The target is an archaeal thioredoxin.

Target sequence: MIKEFDGDFEVIKRAKHALLWFSSPGCPPCKMIEPFMHELSERYKEVEFWEVDIEKYPRVAQTFEILNVPTLVYLKKGGEVDRQNLVRRKEEVEERLKKLLKV

Starting minibinder: MNLSNLTPREIFEIFVEEFGGPWFYEQAEKRPEVFKRQYPRWVRELGLPGEEYADEILEMILERAKELQ

In silico complex, binder last:
């Protein structure tokens, strides 16, 4: 399942694997990927999926240097190991999730 | 598809089509250094040439942002 970011980044930093999904209300590309993001969150339960509303948390988005939405950021123990500025296909996200879980 | 000979203008139009939006323009205006630092990755993700055109593309983005308010 996808959790909504609530301002407490310490929970995310403690996760072995996390995916941050930066989004905003009224973002058509964000709505288009939503079905497969939910599907992947149920299939990759080893990864904590967090949705971050950039309108509610602009300073967090700025800290991660987010220039567009949707953007996906992949974390290991709170450290960014990858990101995806162009999110079009489920298979591209799944490829990154498999890479994230690799050893 | 052959994208090897795009002009800066053509690259710019692809950028705003893919990423354009209020947040994108706001961040380009507020944090131009972040845009320029990330630009090479973005062109690679899009499969585009022209990693050297960061300044030109940013200038066009900022001009478009003024037109949109």
């Amino acid at each position: 399942m996808i959790k909504e970011f609530d301002g407490d980044f310490e929970v995310i930093k403690r996760a072995k694997h996390a995916l941050l999904w930066f989004s905003s209300p009224g973002c058509p590309p964000c709505k288009m990927i939503e079905p497969f993001m939910h599907e992947l969150s149920e299939r990759y339960k080893e990864v904590e999926f967090w949705e971050v509303d950039i309108e509610k948390y602009p300073r967090v988005a700025q800290t991660f240097e987010i220039l567009n939405v949707p953007t996906l950021v992949y974390l290991k123990k709170g450290g960014e190991v990858d990101r995806q500025n162009l999110v079009r296909r489920k298979e591209e996200v799944e490829e990154r999730l498999k890479k994230l879980l690799k050893v | 598809m052959n994208l090897s000979n795009l002009t800066p203008r053509e690259i710019f139009e692809i950028f705003v089509e893919e990423f354009g939006g209020p947040w994108f323009y706001e961040q380009a205006e507020k944090r131009p250094e972040v845009f320029k630092r990330q630009y090479p990755r973005w062109v690679r993700e899009l499969g585009l040439p022209g990693e050297e055109y960061a300044d030109e593309i940013l200038e066009m983005i900022l001009e478009r942002a003024k037109e949109l308010q």

All structures and effects on binding here are a model's predictions, presumably reasonable but not measured.

Round 1: What does W23I/V34R do? Binder W23 nestles among target I54, P58, A61, Q62 and L67 and hydrogen-bonds to the I66 backbone; binder V34 touches target E65 and L67.

Prediction: Computed affinity is much lower, with no reliable binding pose. Isoleucine lacks tryptophan's broad ring and side-chain hydrogen-bond donor, a plausible cause, though V34R may contribute.

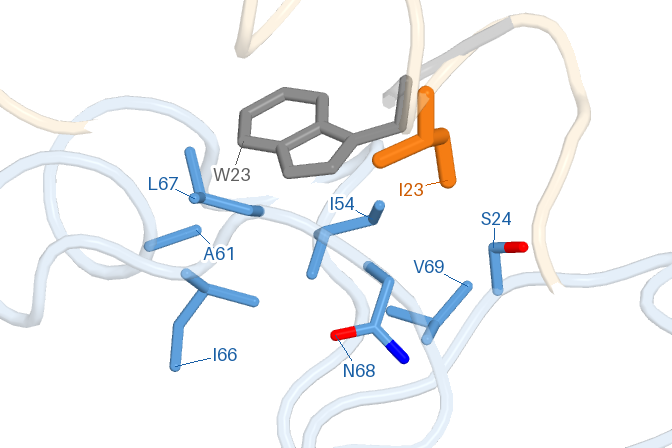
W23I is overlaid on the earlier pose near target I54, A61, I66 and L67, with the old side chain gray, the new orange and target residues blue. The close-ups each come from a single predicted structure, whose polar contacts are dashed; the text follows the consensus of the predictions, so the two can differ.

Round 2: What about W23H/Q38I? Besides that tryptophan, this replaces binder Q38, which contacts target L67 and hydrogen-bonds to the E65 backbone.

Prediction: The pair is computed to be unfavorable, and the binder's placement becomes uncertain. Histidine probably covers less surface, while isoleucine cannot supply glutamine's hydrogen bond.

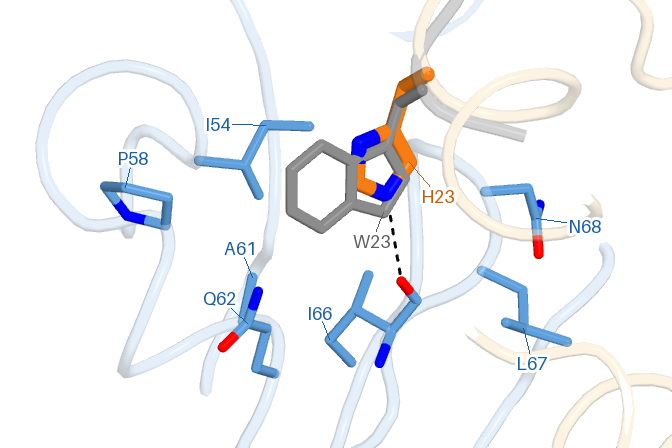
W23H is shown among target I54, P58, A61, Q62 and I66.

Round 3: How does Q27H/V34F/E45V fare? Binder Q27 grazes target Q62, I66 and L67; binder V34 meets target E65 and L67; binder E45 hydrogen-bonds to target N85 and the N85 and L86 backbone.

Prediction: Predicted affinity is far lower, and no clear pose emerges. Losing the glutamate's hydrogen bonds may matter, but the three effects cannot be separated.

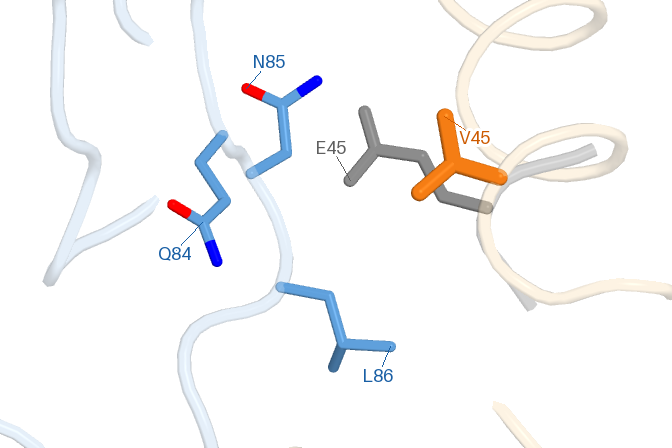
E45V is overlaid on the earlier pose beside target Q84, N85 and L86.

Round 4: And Q27I/R37N/E45S? This changes binder Q27 and E45 again, along with R37, which forms a salt bridge with target E65.

Prediction: These substitutions are predicted to impair binding severely, leaving no dependable pose. Asparagine lacks the bridging charge, and serine is probably too short to reach the target backbone.

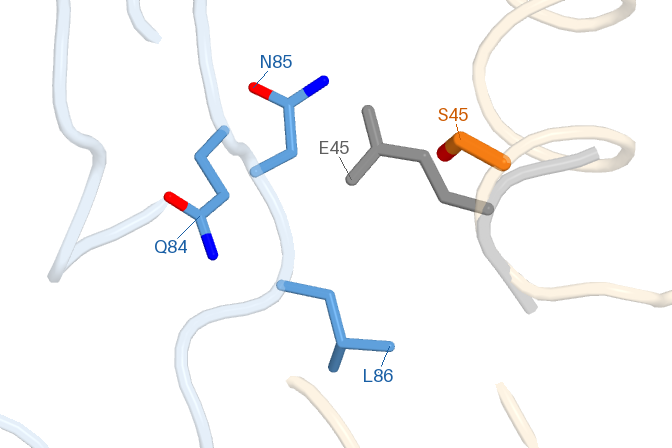
E45S is overlaid on the earlier pose near target Q84, N85 and L86.

Round 5: What follows from R31W/Q38M? Binder R31, in a loop, and Q38, in helix 3, hydrogen-bond to the target backbone at Q62 and E65, respectively.

Prediction: Modelled affinity is much lower, and the docking is uncertain. Methionine cannot donate glutamine's hydrogen bond, and tryptophan may fit the loop poorly.

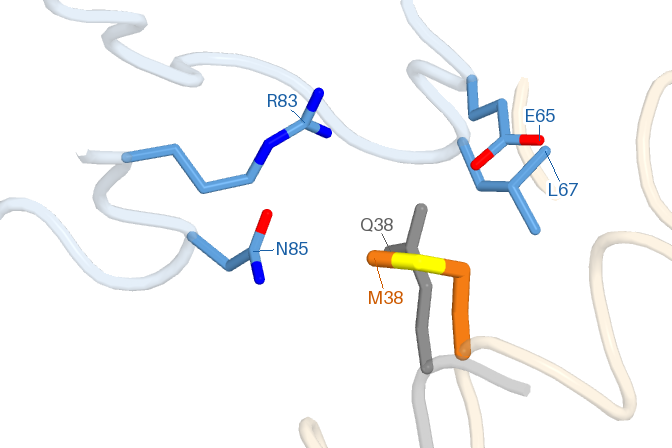
Q38M appears with target E65, L67, R83 and N85.

Round 6: What happens with F19R/Q38D? Binder F19, in helix 1, lies against target N68 and L86, while binder Q38 meets target E65 and L67.

Prediction: This is computed to be strongly unfavorable, without a trustworthy pose. Arginine may suit the leucine contact poorly, and aspartate could repel target E65.

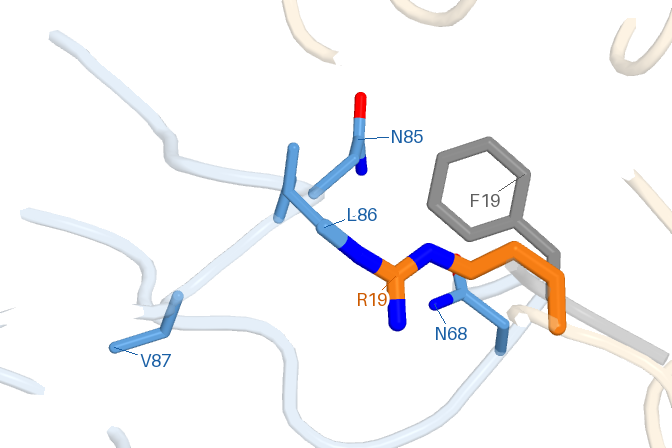
F19R is drawn beside target N68, N85 and L86.

Round 7: How about V34N/R41I? Binder V34 touches target E65 and L67; binder R41 pairs with target D82 and hydrogen-bonds to the R83 backbone.

Prediction: Expected affinity is far lower, with the pose unresolved, so the start remains the running best. Exchanging polar and nonpolar character may mismatch both sites.

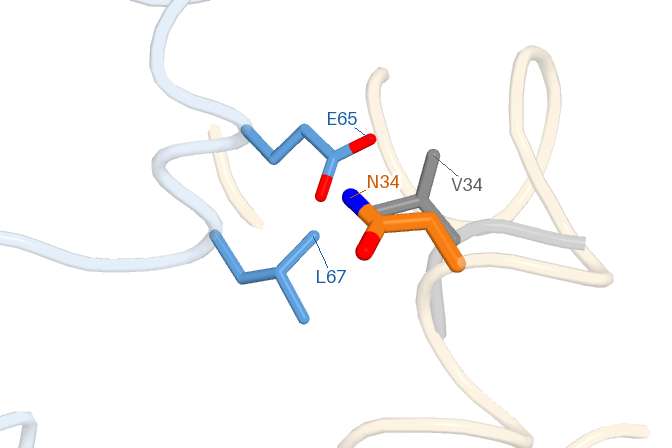
V34N is shown with target E65 and L67.

Round 8: What does F15L/V34A/W42R do? Binder F15 has no steady target contact, V34 meets target E65 and L67, and binder W42 rests on target L67, N68 and N85.

Prediction: Predicted affinity is much higher, making this the running best. Binder R42 keeps contact with target L67 and hydrogen-bonds to N68 and N85, perhaps suiting these polar residues better than tryptophan. Binder A34 retains target E65, and binder L15 stays off the interface. A backbone hydrogen bond joins binder F24 to target L67, while binder R31 loses its bond to the target Q62 backbone. No substitution earns sole credit.

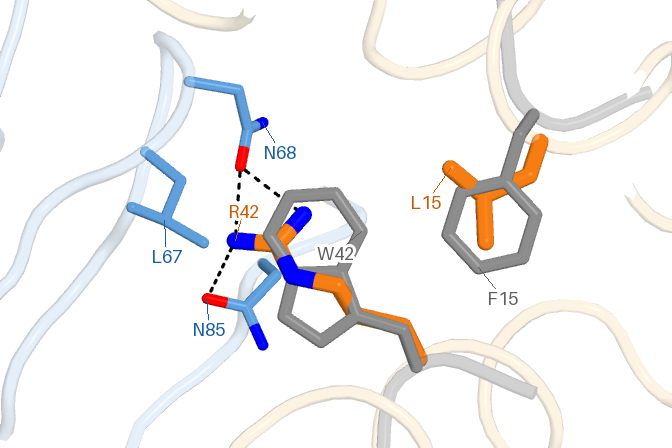
W42R and F15L appear with target L67, N68 and N85.

Round 9: What comes of E18R/E45R/L46Q? Binder E18 touches target L86 and pairs with R88; binder E45 hydrogen-bonds to target N85 and L86; binder L46 brushes target L86 and R88.

Prediction: The trio is predicted to impair binding greatly, and no convincing pose remains. The charge reversals probably disrupt both glutamates' bonds and introduce repulsion from target arginines.

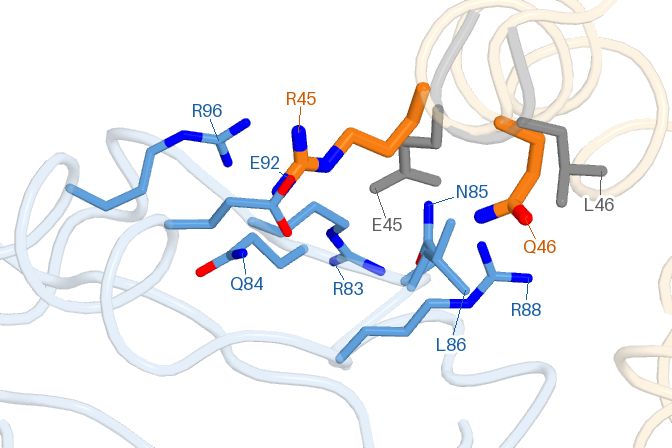
E45R and L46Q are overlaid on the earlier pose near target N85, L86, R88 and R96.

Round 10: How does Q38R/R42L compare? Both binder residues touch target L67, with Q38 hydrogen-bonding to the target E65 backbone and R42 to target N68 and N85.

Prediction: It is computed to be favorable and becomes the running best. Binder R38 forms a salt bridge with target E65, despite nearby target R83, and binder L42 contacts target L67 and N85. Binder E45 and L46 gain packing against target Q84 and L86, respectively. These gains apparently outweigh the hydrogen bonds lost from binder R42 and F24.

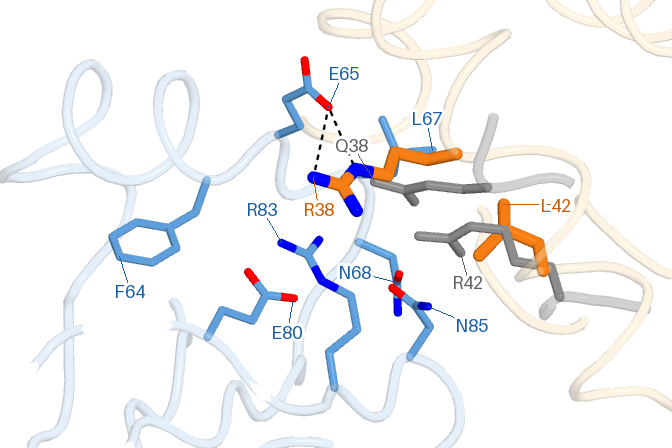
Q38R and R42L are drawn with target E65, L67, R83 and N85.

Round 11: What about N5D/L46N? Binder N5, in a loop, makes no steady target contact; L46 leans on target L86.

Prediction: Computed affinity is far lower. Binder N46 only skims target L86 and R88, and target N85 loses packing from binder F19 and a hydrogen bond from E45. The leucine probably supports this patch, although N5D could also matter.

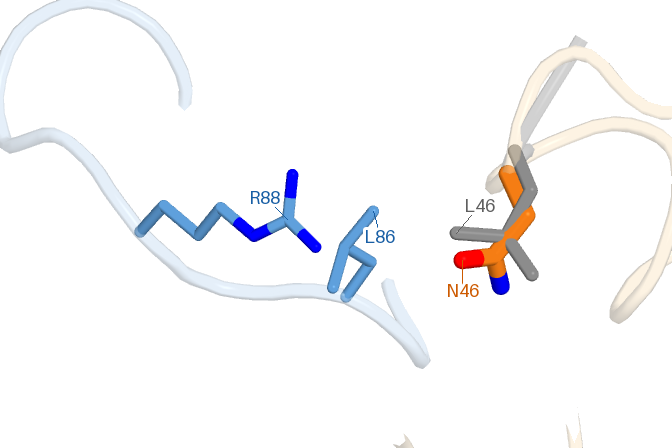
L46N appears beside target L86 and R88.

Round 12: And R31M/A34P/F35W? These binder residues respectively hydrogen-bond to target Q62, touch E65 and rest against L67.

Prediction: The combination is computed to be highly unfavorable, with no reliable placement. Proline may distort helix 3, while the lost hydrogen bond and larger ring could add to the cost.

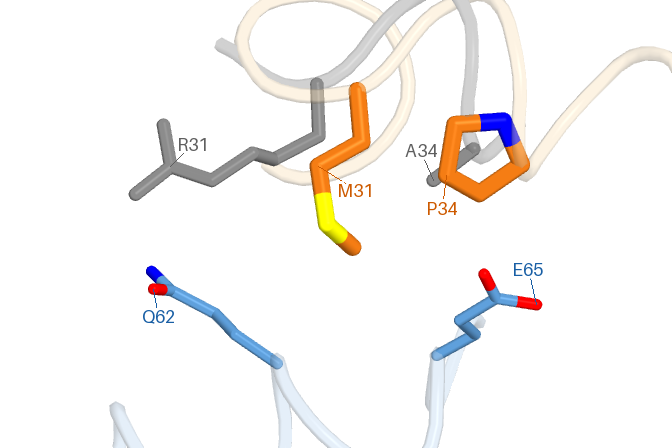
R31M and A34P are shown near target Q62 and E65.

Round 13: What happens with A34R/R38S? Both binder residues touch target E65, with R38 forming a salt bridge there and also contacting target L67.

Prediction: Predicted affinity is much lower. Binder R34 now pairs with target E65 and binder S38 touches target L67, but binder R37 and R41 lose their salt bridges. The charge's position along the helix seems to matter.

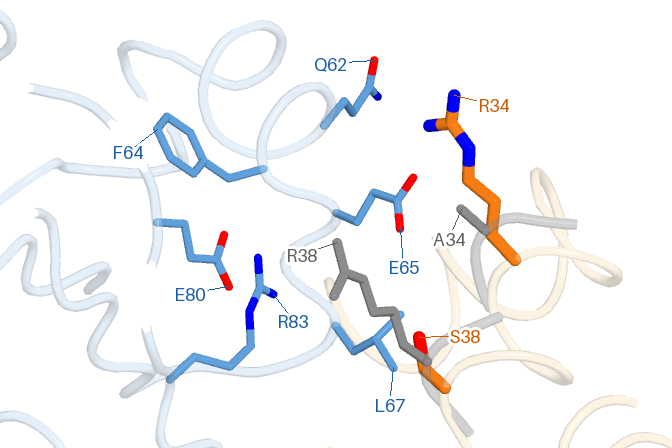
R38S and A34R appear with target E65, L67 and R83.

Round 14: What does A34V/I61V do? Binder A34 touches target E65, while binder I61, in helix 4, has no steady target contact.

Prediction: The pair is predicted to improve binding and becomes the running best. Binder V34 still meets target E65, and binder R31 regains the target Q62 backbone, but binder Q27, F35 and L42 lose packing against target L67. These contacts do not clearly explain the gain.

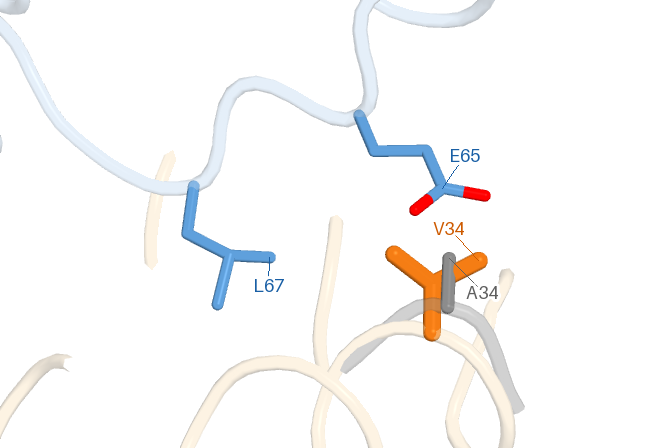
A34V is drawn beside target E65 and L67.

Round 15: How does R37K/R41Q fare? Binder R37 pairs with target E65; binder R41 pairs with target D82, hydrogen-bonds to the R83 backbone and lies near R96.

Prediction: Modelled affinity is essentially unchanged, and the running best stays. Binder K37 keeps the salt bridge and Q41 the backbone bond. Less repulsion from target R96 may offset losing the bridge to D82.

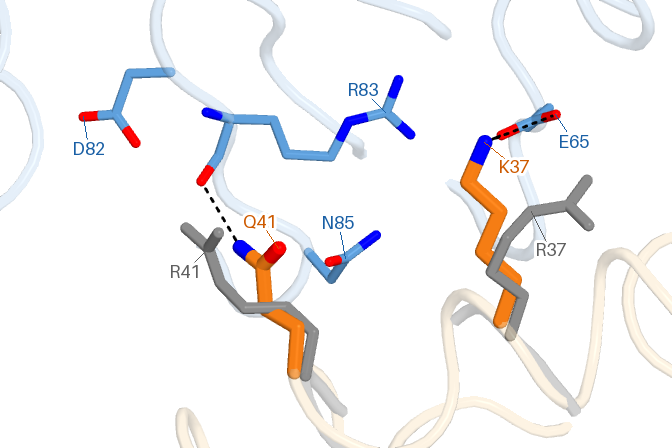
R41Q and R37K are shown with target E65, D82 and R83.

Round 16: What follows from F19Y/R38D? Binder F19 contacts target N68, N85 and L86; binder R38 pairs with target E65 and touches L67.

Prediction: Predicted affinity is lower. Binder Y19 keeps the ring's contacts, but D38 retains only target L67. Binder R31 shifts from target Q62 to E65, and binder W23 loses target L67. Repulsion between the aspartate and target E65 is a likely cause, though F19Y is not tested alone.

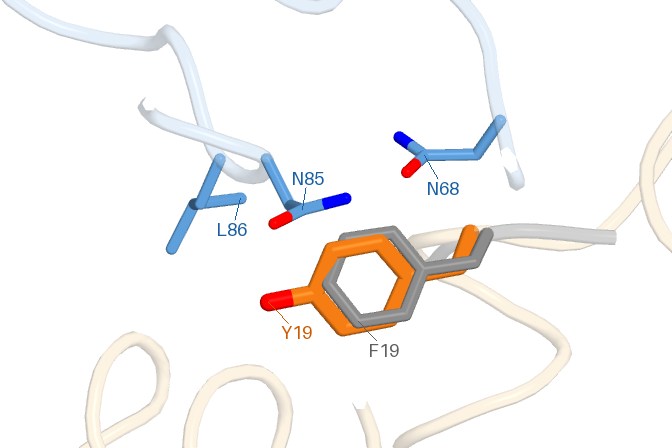
F19Y appears beside target N68, N85 and L86.

Which design ranks highest overall? The round 14 design has far higher predicted affinity than the start. It carries F15L/Q38R/W42L/I61V, with position 34 back at valine.

Final sequence: MNLSNLTPREIFEILVEEFGGPWFYEQAEKRPEVFKRRYPRLVRELGLPGEEYADEILEMVLERAKELQ

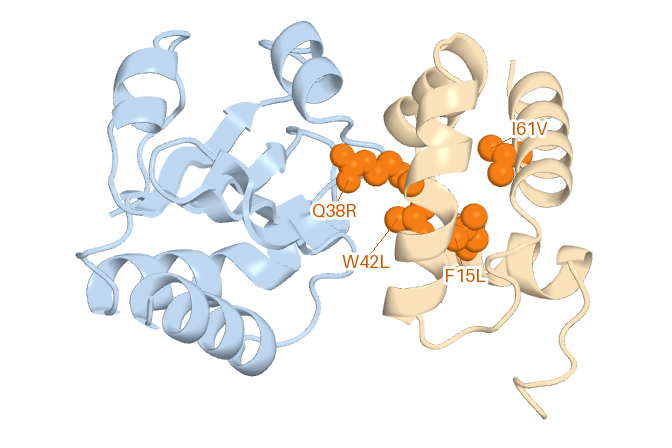
The final complex has the target in pale blue, the binder in pale orange and side chains differing from the start as orange spheres.

What does this target want from a binder? Since substitutions come in groups, individual preferences are inferred. The predictions favor tryptophan at binder position 23 against the target patch spanning I54 to L67, and hydrophobic binder F19 and L46 around target L86. Along binder helix 3, they favor compact, nonpolar V34, positive side chains at 37 and 38 facing target E65, a hydrogen-bond donor at 41 for the target R83 backbone, leucine at 42, and glutamate at 45 for the target N85 and L86 backbone. Binder E18 and R31 add polar links to target R88 and Q62, respectively.

On the binder, the predictions argue against shrinking W23, reversing the charges at 18 and 45, making 46 polar, putting proline or bulky residues at 34, or placing acidic, very short or nonpolar side chains at 38.